Side-chain swaps in a minibinder against a bacterial GNAT family N-acetyltransferase

The target was a bacterial N-acetyltransferase of the GNAT family, whose members typically transfer an acetyl group from acetyl-CoA to an amine. The binding site combined an acidic helical stretch, a neighbouring patch of mixed charge, several strands and a loop rich in glycine, serine and proline. The binder was a 93-residue minibinder with four helices. All structures and outcomes described here came from computation, and none was measured.

Target sequence: MSIRPARDGEAGFLSDLALRSKAHWGYDAEFLAACREELSLSGPELAGRRTAVAERDGRIVGFTTLEGEPPQGVLGMMFVDPDAIGQGVGRLLFTHVVETARALGFTRFTIDADPNAEPFYEAMGGVPAGRVPSGSIPGRTLTRYLRTIPE

Starting binder sequence: PPYTPADRAEARRLRREIFPVVEEIIEIARARGEDRLAEFLEFDGEAGALYKVGKQISRQTRLDPDFAQAVRPLLSELRRLLERLDAVRARER

Folding the sequences together gives this model.
Amino acid sequence: MSIRPARDGEAGFLSDLALRSKAHWGYDAEFLAACREELSLSGPELAGRRTAVAERDGRIVGFTTLEGEPPQGVLGMMFVDPDAIGQGVGRLLFTHVVETARALGFTRFTIDADPNAEPFYEAMGGVPAGRVPSGSIPGRTLTRYLRTIPE
Amino acid sequence: PPYTPADRAEARRLRREIFPVVEEIIEIARARGEDRLAEFLEFDGEAGALYKVGKQISRQTRLDPDFAQAVRPLLSELRRLLERLDAVRARER
């Protein structure tokens, strides 16, 4: 299993993967429709968000983004194909984000975590740093995590 | 073509140009009583989540034509700056 930059032609596939991953956690169609614009990616945007994919046997099984410029970044998206959950894909992607961030000179990045992902981000060394409003769902708040990058 | 120190400087410059545009949109949202939207844009703008910011502004313009008219030139500028940022970062790959 390897990590590589996303290609512009993969935006539709990655957008679909994000929706399928979200749906796996039991969110209904109305919730997913409200999130659709946030989860929809364009080809050029993949480069701007430093989008990376995890590949196994020629298939994309997850992706993540690392956005911004040093010293502070954002892990904007991280999604794993439901068929690949429990196989270390999320850990591999997160490790890649940390290594990329270190190499680029970030000292920290934030994550606005879906409640279902809070245990994962805490296990990966994220520390709760407040609550922020959801952009897509009125009244919903998310935990903002901070991940510091040691030298 | 390789990703150079000049490309990194350009990406930082583009981000600096984006922040004032987002701040003007926040002020318009607040002036129109869209306090929840303004708060979201402040939190995500502060974090530097500019693509998420852009998507939420676009969503609001689809839902509210008066907001769309109020922010139209600012949203056009934001989209132009993000497109330029995308192009610079495409050389990073």

Each round was compared with the parent, the leading design at that point. Swapped residues belong to the binder, and the partners they touch belong to the target.

Round 1. The swaps were S58→R + R89→E. S58 had only grazed target E37, whereas R89 had formed a salt bridge with E69, hydrogen-bonded to the backbone of G48 and G68, and rested against the like-charged R50. The pair was predicted to be very harmful, and no reliable complex emerged. Glutamate at 89 could donate none of those hydrogen bonds and may have repelled E69, although the larger side chain at 58 could also have interfered.

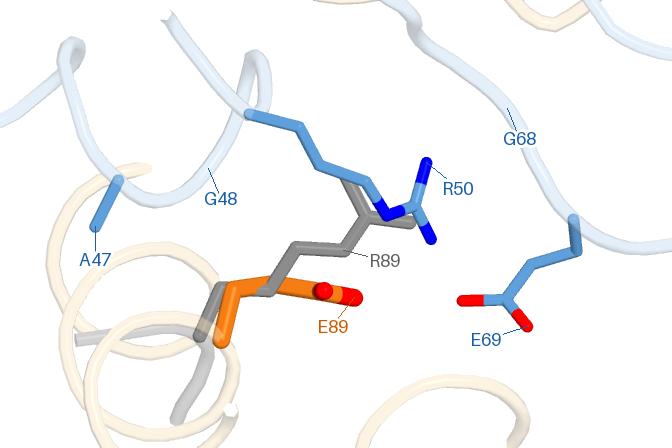
Close-up of R89→E near target G48, R50, G68 and E69, with the old side chain in gray, the new one in orange and target residues in blue. Here and below, any dashes link polar atoms that lie close in one sampled model; the text follows the consensus of the predictions, so the two can differ.

Round 2. In R59→K + D86→S, the arginine had hydrogen-bonded to the backbone of target S136, and the aspartate had leaned on P44. These swaps were predicted to be harmless but brought no real gain, so the parent stayed. S86 added a hydrogen bond to the P44 backbone, while K59 only brushed A34, E37 and S136. Binder K52 also lost its salt bridge to D112, and gains and losses perhaps cancelled.

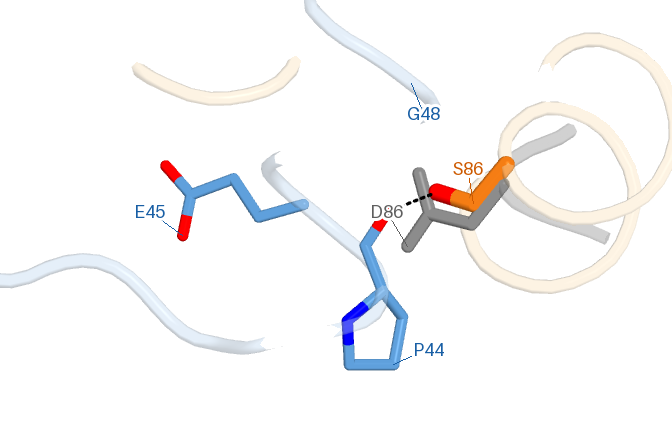
D86→S beside target P44, E45 and G48.

Round 3. R36→Y + Y51→K replaced an arginine touching target P138 and a tyrosine lying across E45, G48 and R49. The prediction was strongly harmful, with no dependable binding arrangement. Lysine at 51 would have exchanged a broad ring for a positive charge near R49, a plausible cause, but this round could not separate the swaps.

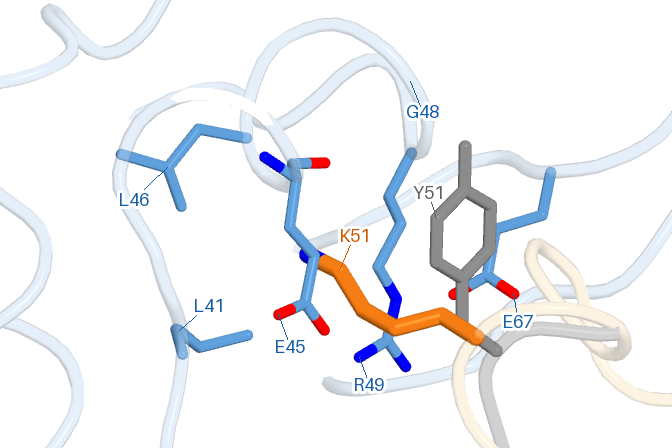
Y51→K, overlaid on the parent's pose, near target E45, G48, R49 and E67.

Round 4. D86→S + R89→Y altered the helix 4 residues that had met target P44 and the patch of G48, R50, G68 and E69, respectively. This combination was predicted to be helpful and became the parent. S86 again hydrogen-bonded to the P44 backbone, and Y89 lay against G48, R50 and E69 while hydrogen-bonding to E69. Elsewhere, binder R8 reached the L104 backbone and binder A11 met E69. Tyrosine probably suited the patch because it kept a donor for E69 without placing a positive charge beside R50, though its effect was not isolated from that of S86.

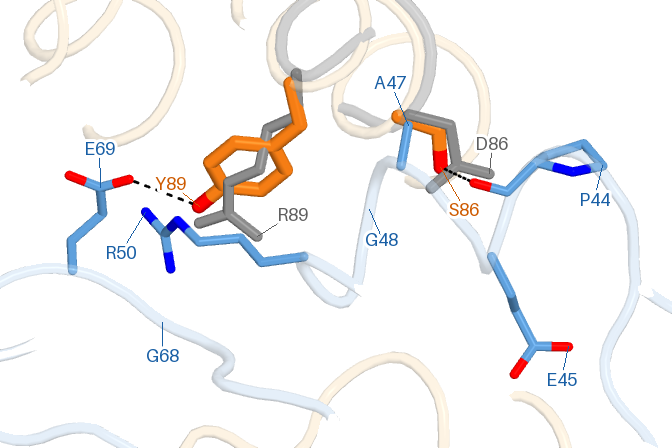
R89→Y + D86→S with target P44, G48, R50, G68 and E69.

Round 5. The next swaps were K55→H + Y89→L. K55 had made a salt bridge to target E45 and hydrogen bonds to the backbone of E38 and S40, while Y89 had spanned G48, R50 and E69. A markedly harmful effect was predicted. H55 hydrogen-bonded to E37 and E45 but formed no salt bridge, and L89 touched only G48. Weaker charge pairing and the missing link to E69 may both have mattered.

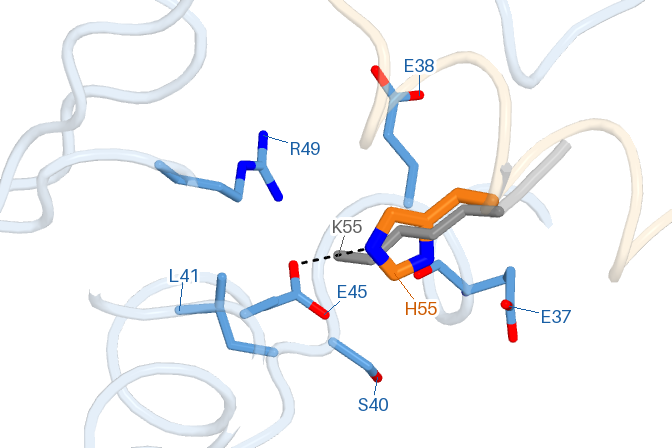
K55→H among target E37, E38, S40 and E45.

Round 6. F40→M + Y51→F changed two aromatic residues, the first set against target P133, S134 and G135 and the second against E45, G48 and R49. Together they were predicted to be harmful. M40 lost contact with S134, while F51 kept the same neighbours as tyrosine. A flexible chain may have covered the loop less well than a ring, but the contacts revealed no cost at 51.

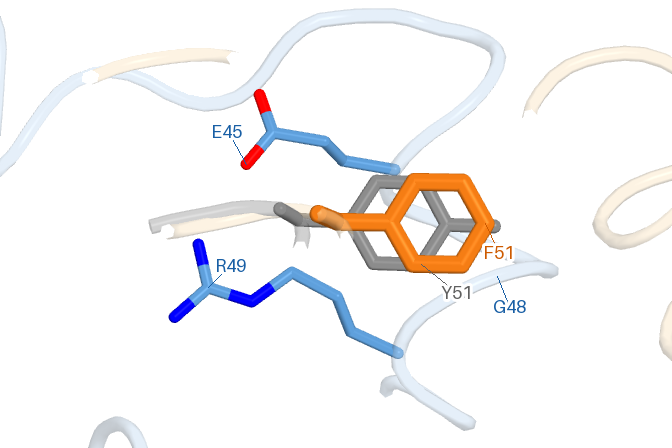
Y51→F against target E45, G48 and R49.

Round 7. Before F43→S + R93→S, F43 had rested on target V132 and P133. The terminal R93 had touched P5 and A47, hydrogen-bonded to the A6 backbone and paired with D8. The change was predicted to be harmless, leaving the design about level with the parent, which was retained. S43 hydrogen-bonded to R144 through both backbone and side chain, and S93 kept only P5. Polar bonding may have compensated for the missing ring, and the terminal contacts were apparently dispensable here.

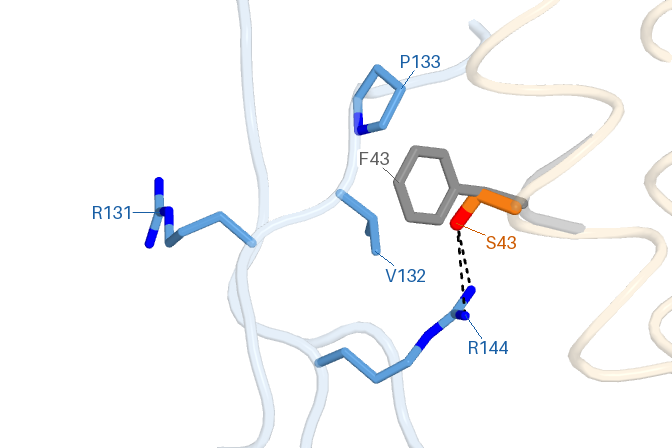
F43→S near target V132, P133 and R144.

Round 8. R12→Y + K55→W removed an arginine that had touched target E69 and the lysine that had engaged E38, S40 and E45. The result was predicted to be severely harmful. Y12 hydrogen-bonded to the P70 backbone, while W55 lay against E37, E38 and G135 without the lysine's polar bonds. Both swaps withdrew positive charge from acidic surroundings, which could explain the decline.

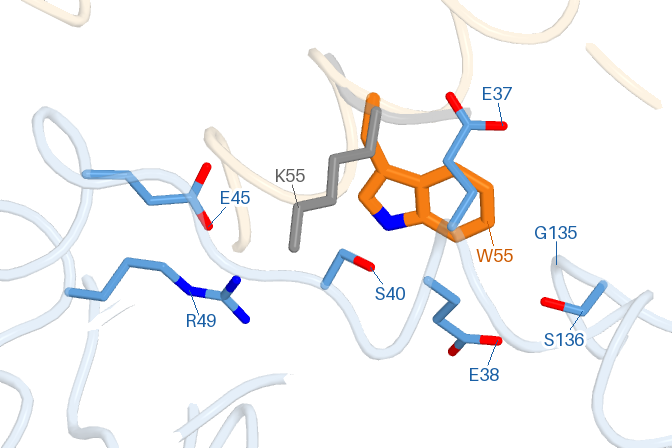
K55→W with target E37, E38, S40, E45 and G135.

Round 9. Y51→F + R93→S revisited the ring over target E45, G48 and R49 and the arginine reaching P5, A6, D8 and A47. It was predicted to be harmful. F51 kept its neighbours and gained a backbone hydrogen bond to E67, whereas S93 again touched only P5. Because R93→S had been tolerated in round 7 and Y51→F had also featured in round 6, suspicion fell on the missing hydroxyl, although no specific bond accounted for its value.

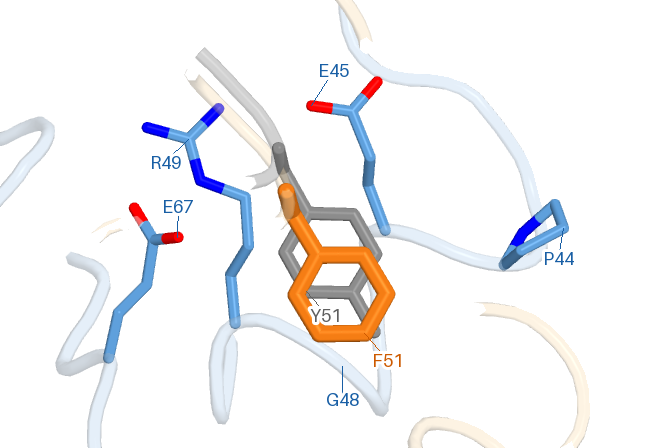
Y51→F beside target E45, G48, R49 and E67.

Round 10. In A47→M + S86→F, binder A47 had made only faint contact with target Q72, V74, T110 and R144, and S86 had hydrogen-bonded to the P44 backbone. The swaps were predicted to be highly harmful, and the binder could not be placed with confidence. Both enlarged a small residue facing the target, so crowding at either position was a reasonable explanation.

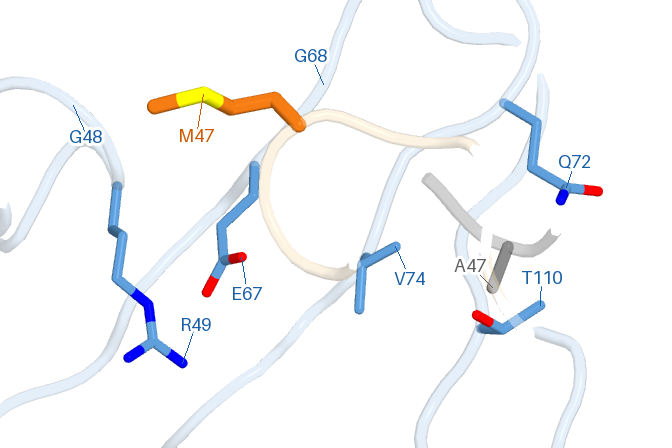
A47→M, overlaid on the parent's pose, near target Q72, V74 and T110.

Round 11. R12→I + Y51→N exchanged the arginine beside target E69 and the tyrosine covering E45, G48 and R49. This pair was predicted to be very harmful and gave no trustworthy complex. Asparagine was probably too small to cover the same surface, and isoleucine offered no charge to complement E69; either could have been responsible.

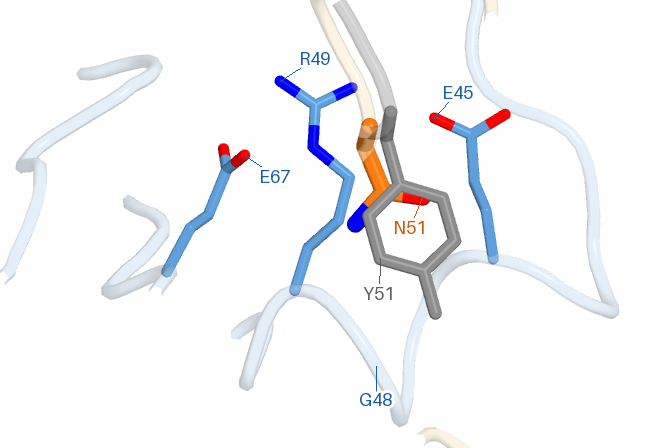
Y51→N near target E45, G48, R49 and E67.

Round 12. With Y89→F + R93→Q, the residues replaced were the tyrosine hydrogen-bonded to target E69 and the arginine paired with D8. The predicted effect was strongly harmful. F89 touched target A47, G48 and R50 but no longer E69, and Q93 merely skimmed A6 and A47. Binder R12 also lost E69. Given the earlier tolerance of serine at 93, removal of the tyrosine hydroxyl was the likelier cause.

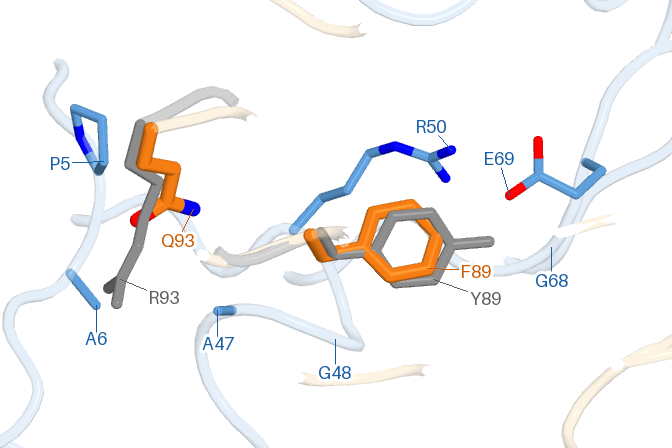
Y89→F + R93→Q with target P5, A6, A47, G48, R50 and E69.

Round 13. The swaps were F40→Y + D44→F. F40 had covered target P133 through G135, and D44 had formed a salt bridge with R144 while sitting near the like-charged D112. They were predicted to be harmful. Y40 retained only G135, F44 met V74, and binder R8, A11 and R12 lost contacts. Relief of the repulsion with D112 seemingly did not offset the lost salt bridge and poorer loop coverage.

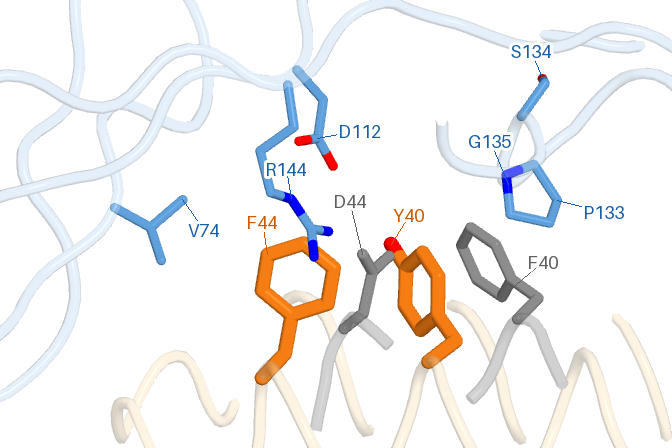
F40→Y + D44→F among target V74, D112, P133, G135 and R144.

Round 14. R36→Y + R59→K came next. In the parent, R36 had scarcely reached target G139 and R140, while R59 had touched E37 and hydrogen-bonded to the G135 backbone. The pair was predicted to be helpful and was carried forward. Y36 lay against P133 and P138 and hydrogen-bonded to the backbone of S134 and I137. K59 kept E37 and hydrogen-bonded to the A34 backbone. Tyrosine plausibly suited the loop by offering a ring to its prolines and a hydroxyl to its backbone, although K59 may have contributed. In hindsight, this pointed to Y51→K as the problem in round 3.

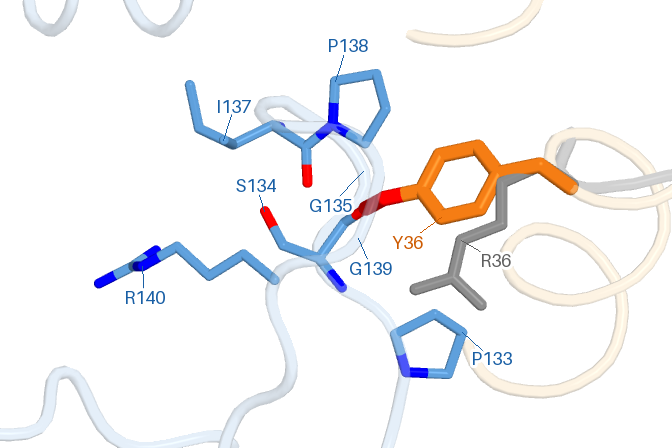
R36→Y against target P133, S134, I137 and P138.

Round 15. F43→A + Q56→H replaced the ring on target V132 and P133 and a glutamine touching G135. A very harmful outcome was predicted, with no credible docked structure. Histidine may have fitted poorly against the loop. Alternatively, alanine may have been inadequate at 43, since it offered neither phenylalanine's surface nor the side-chain hydrogen bond that serine had made to R144.

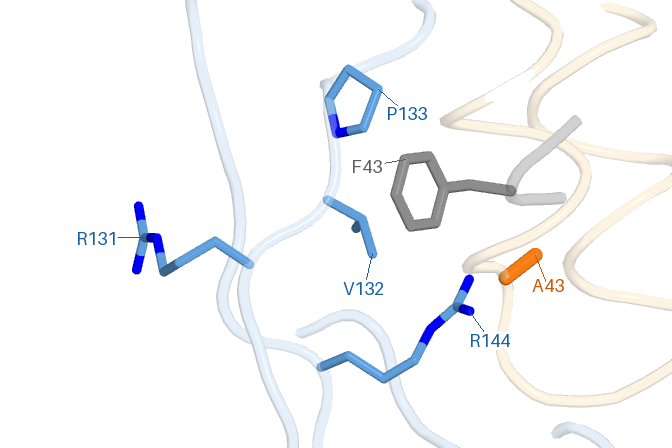
F43→A, overlaid on the parent's pose, near target V132, P133 and R144.

The best design overall was that of round 14, carrying R36→Y + R59→K + D86→S + R89→Y. It was predicted to improve on the starting binder, and its interface was modelled with confidence.

Final binder sequence: PPYTPADRAEARRLRREIFPVVEEIIEIARARGEDYLAEFLEFDGEAGALYKVGKQISKQTRLDPDFAQAVRPLLSELRRLLERLSAVYARER

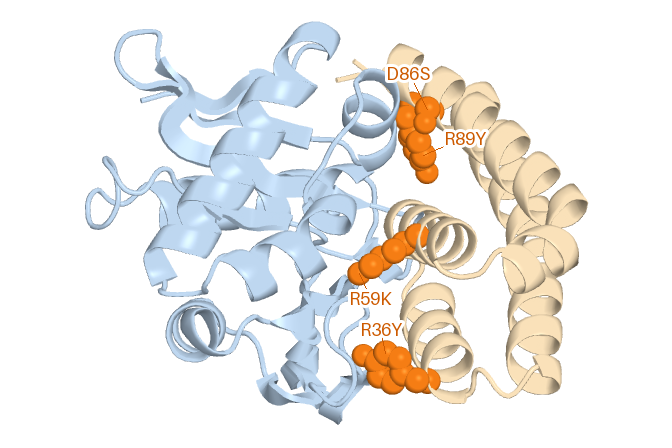
The whole final complex, with the target in pale blue, the binder in pale orange and side chains that differ from the start as orange spheres.

Because swaps were always paired, the preferences at single positions remained inferences. The predictions favored tyrosine at binder position 89, reaching target E69 beside R50, and at 51, covering E45, G48 and R49. Against the target loop from P133 to P138, they favored tyrosine at binder position 36 and phenylalanine at 40. Positive side chains suited the acidic areas, notably binder K55 at target E45 and binder R12 near E69, with K59 near E37. Small residues were preferred at binder positions 47 and 86, while 43 and 93 tolerated serine. The changes to avoid, according to the predictions, were removing the hydroxyl or ring at 51 or 89, placing an acid at 89, giving up the charge at 12 or 55, adding bulk at 47 or 86, and combining alanine at 43 with histidine at 56.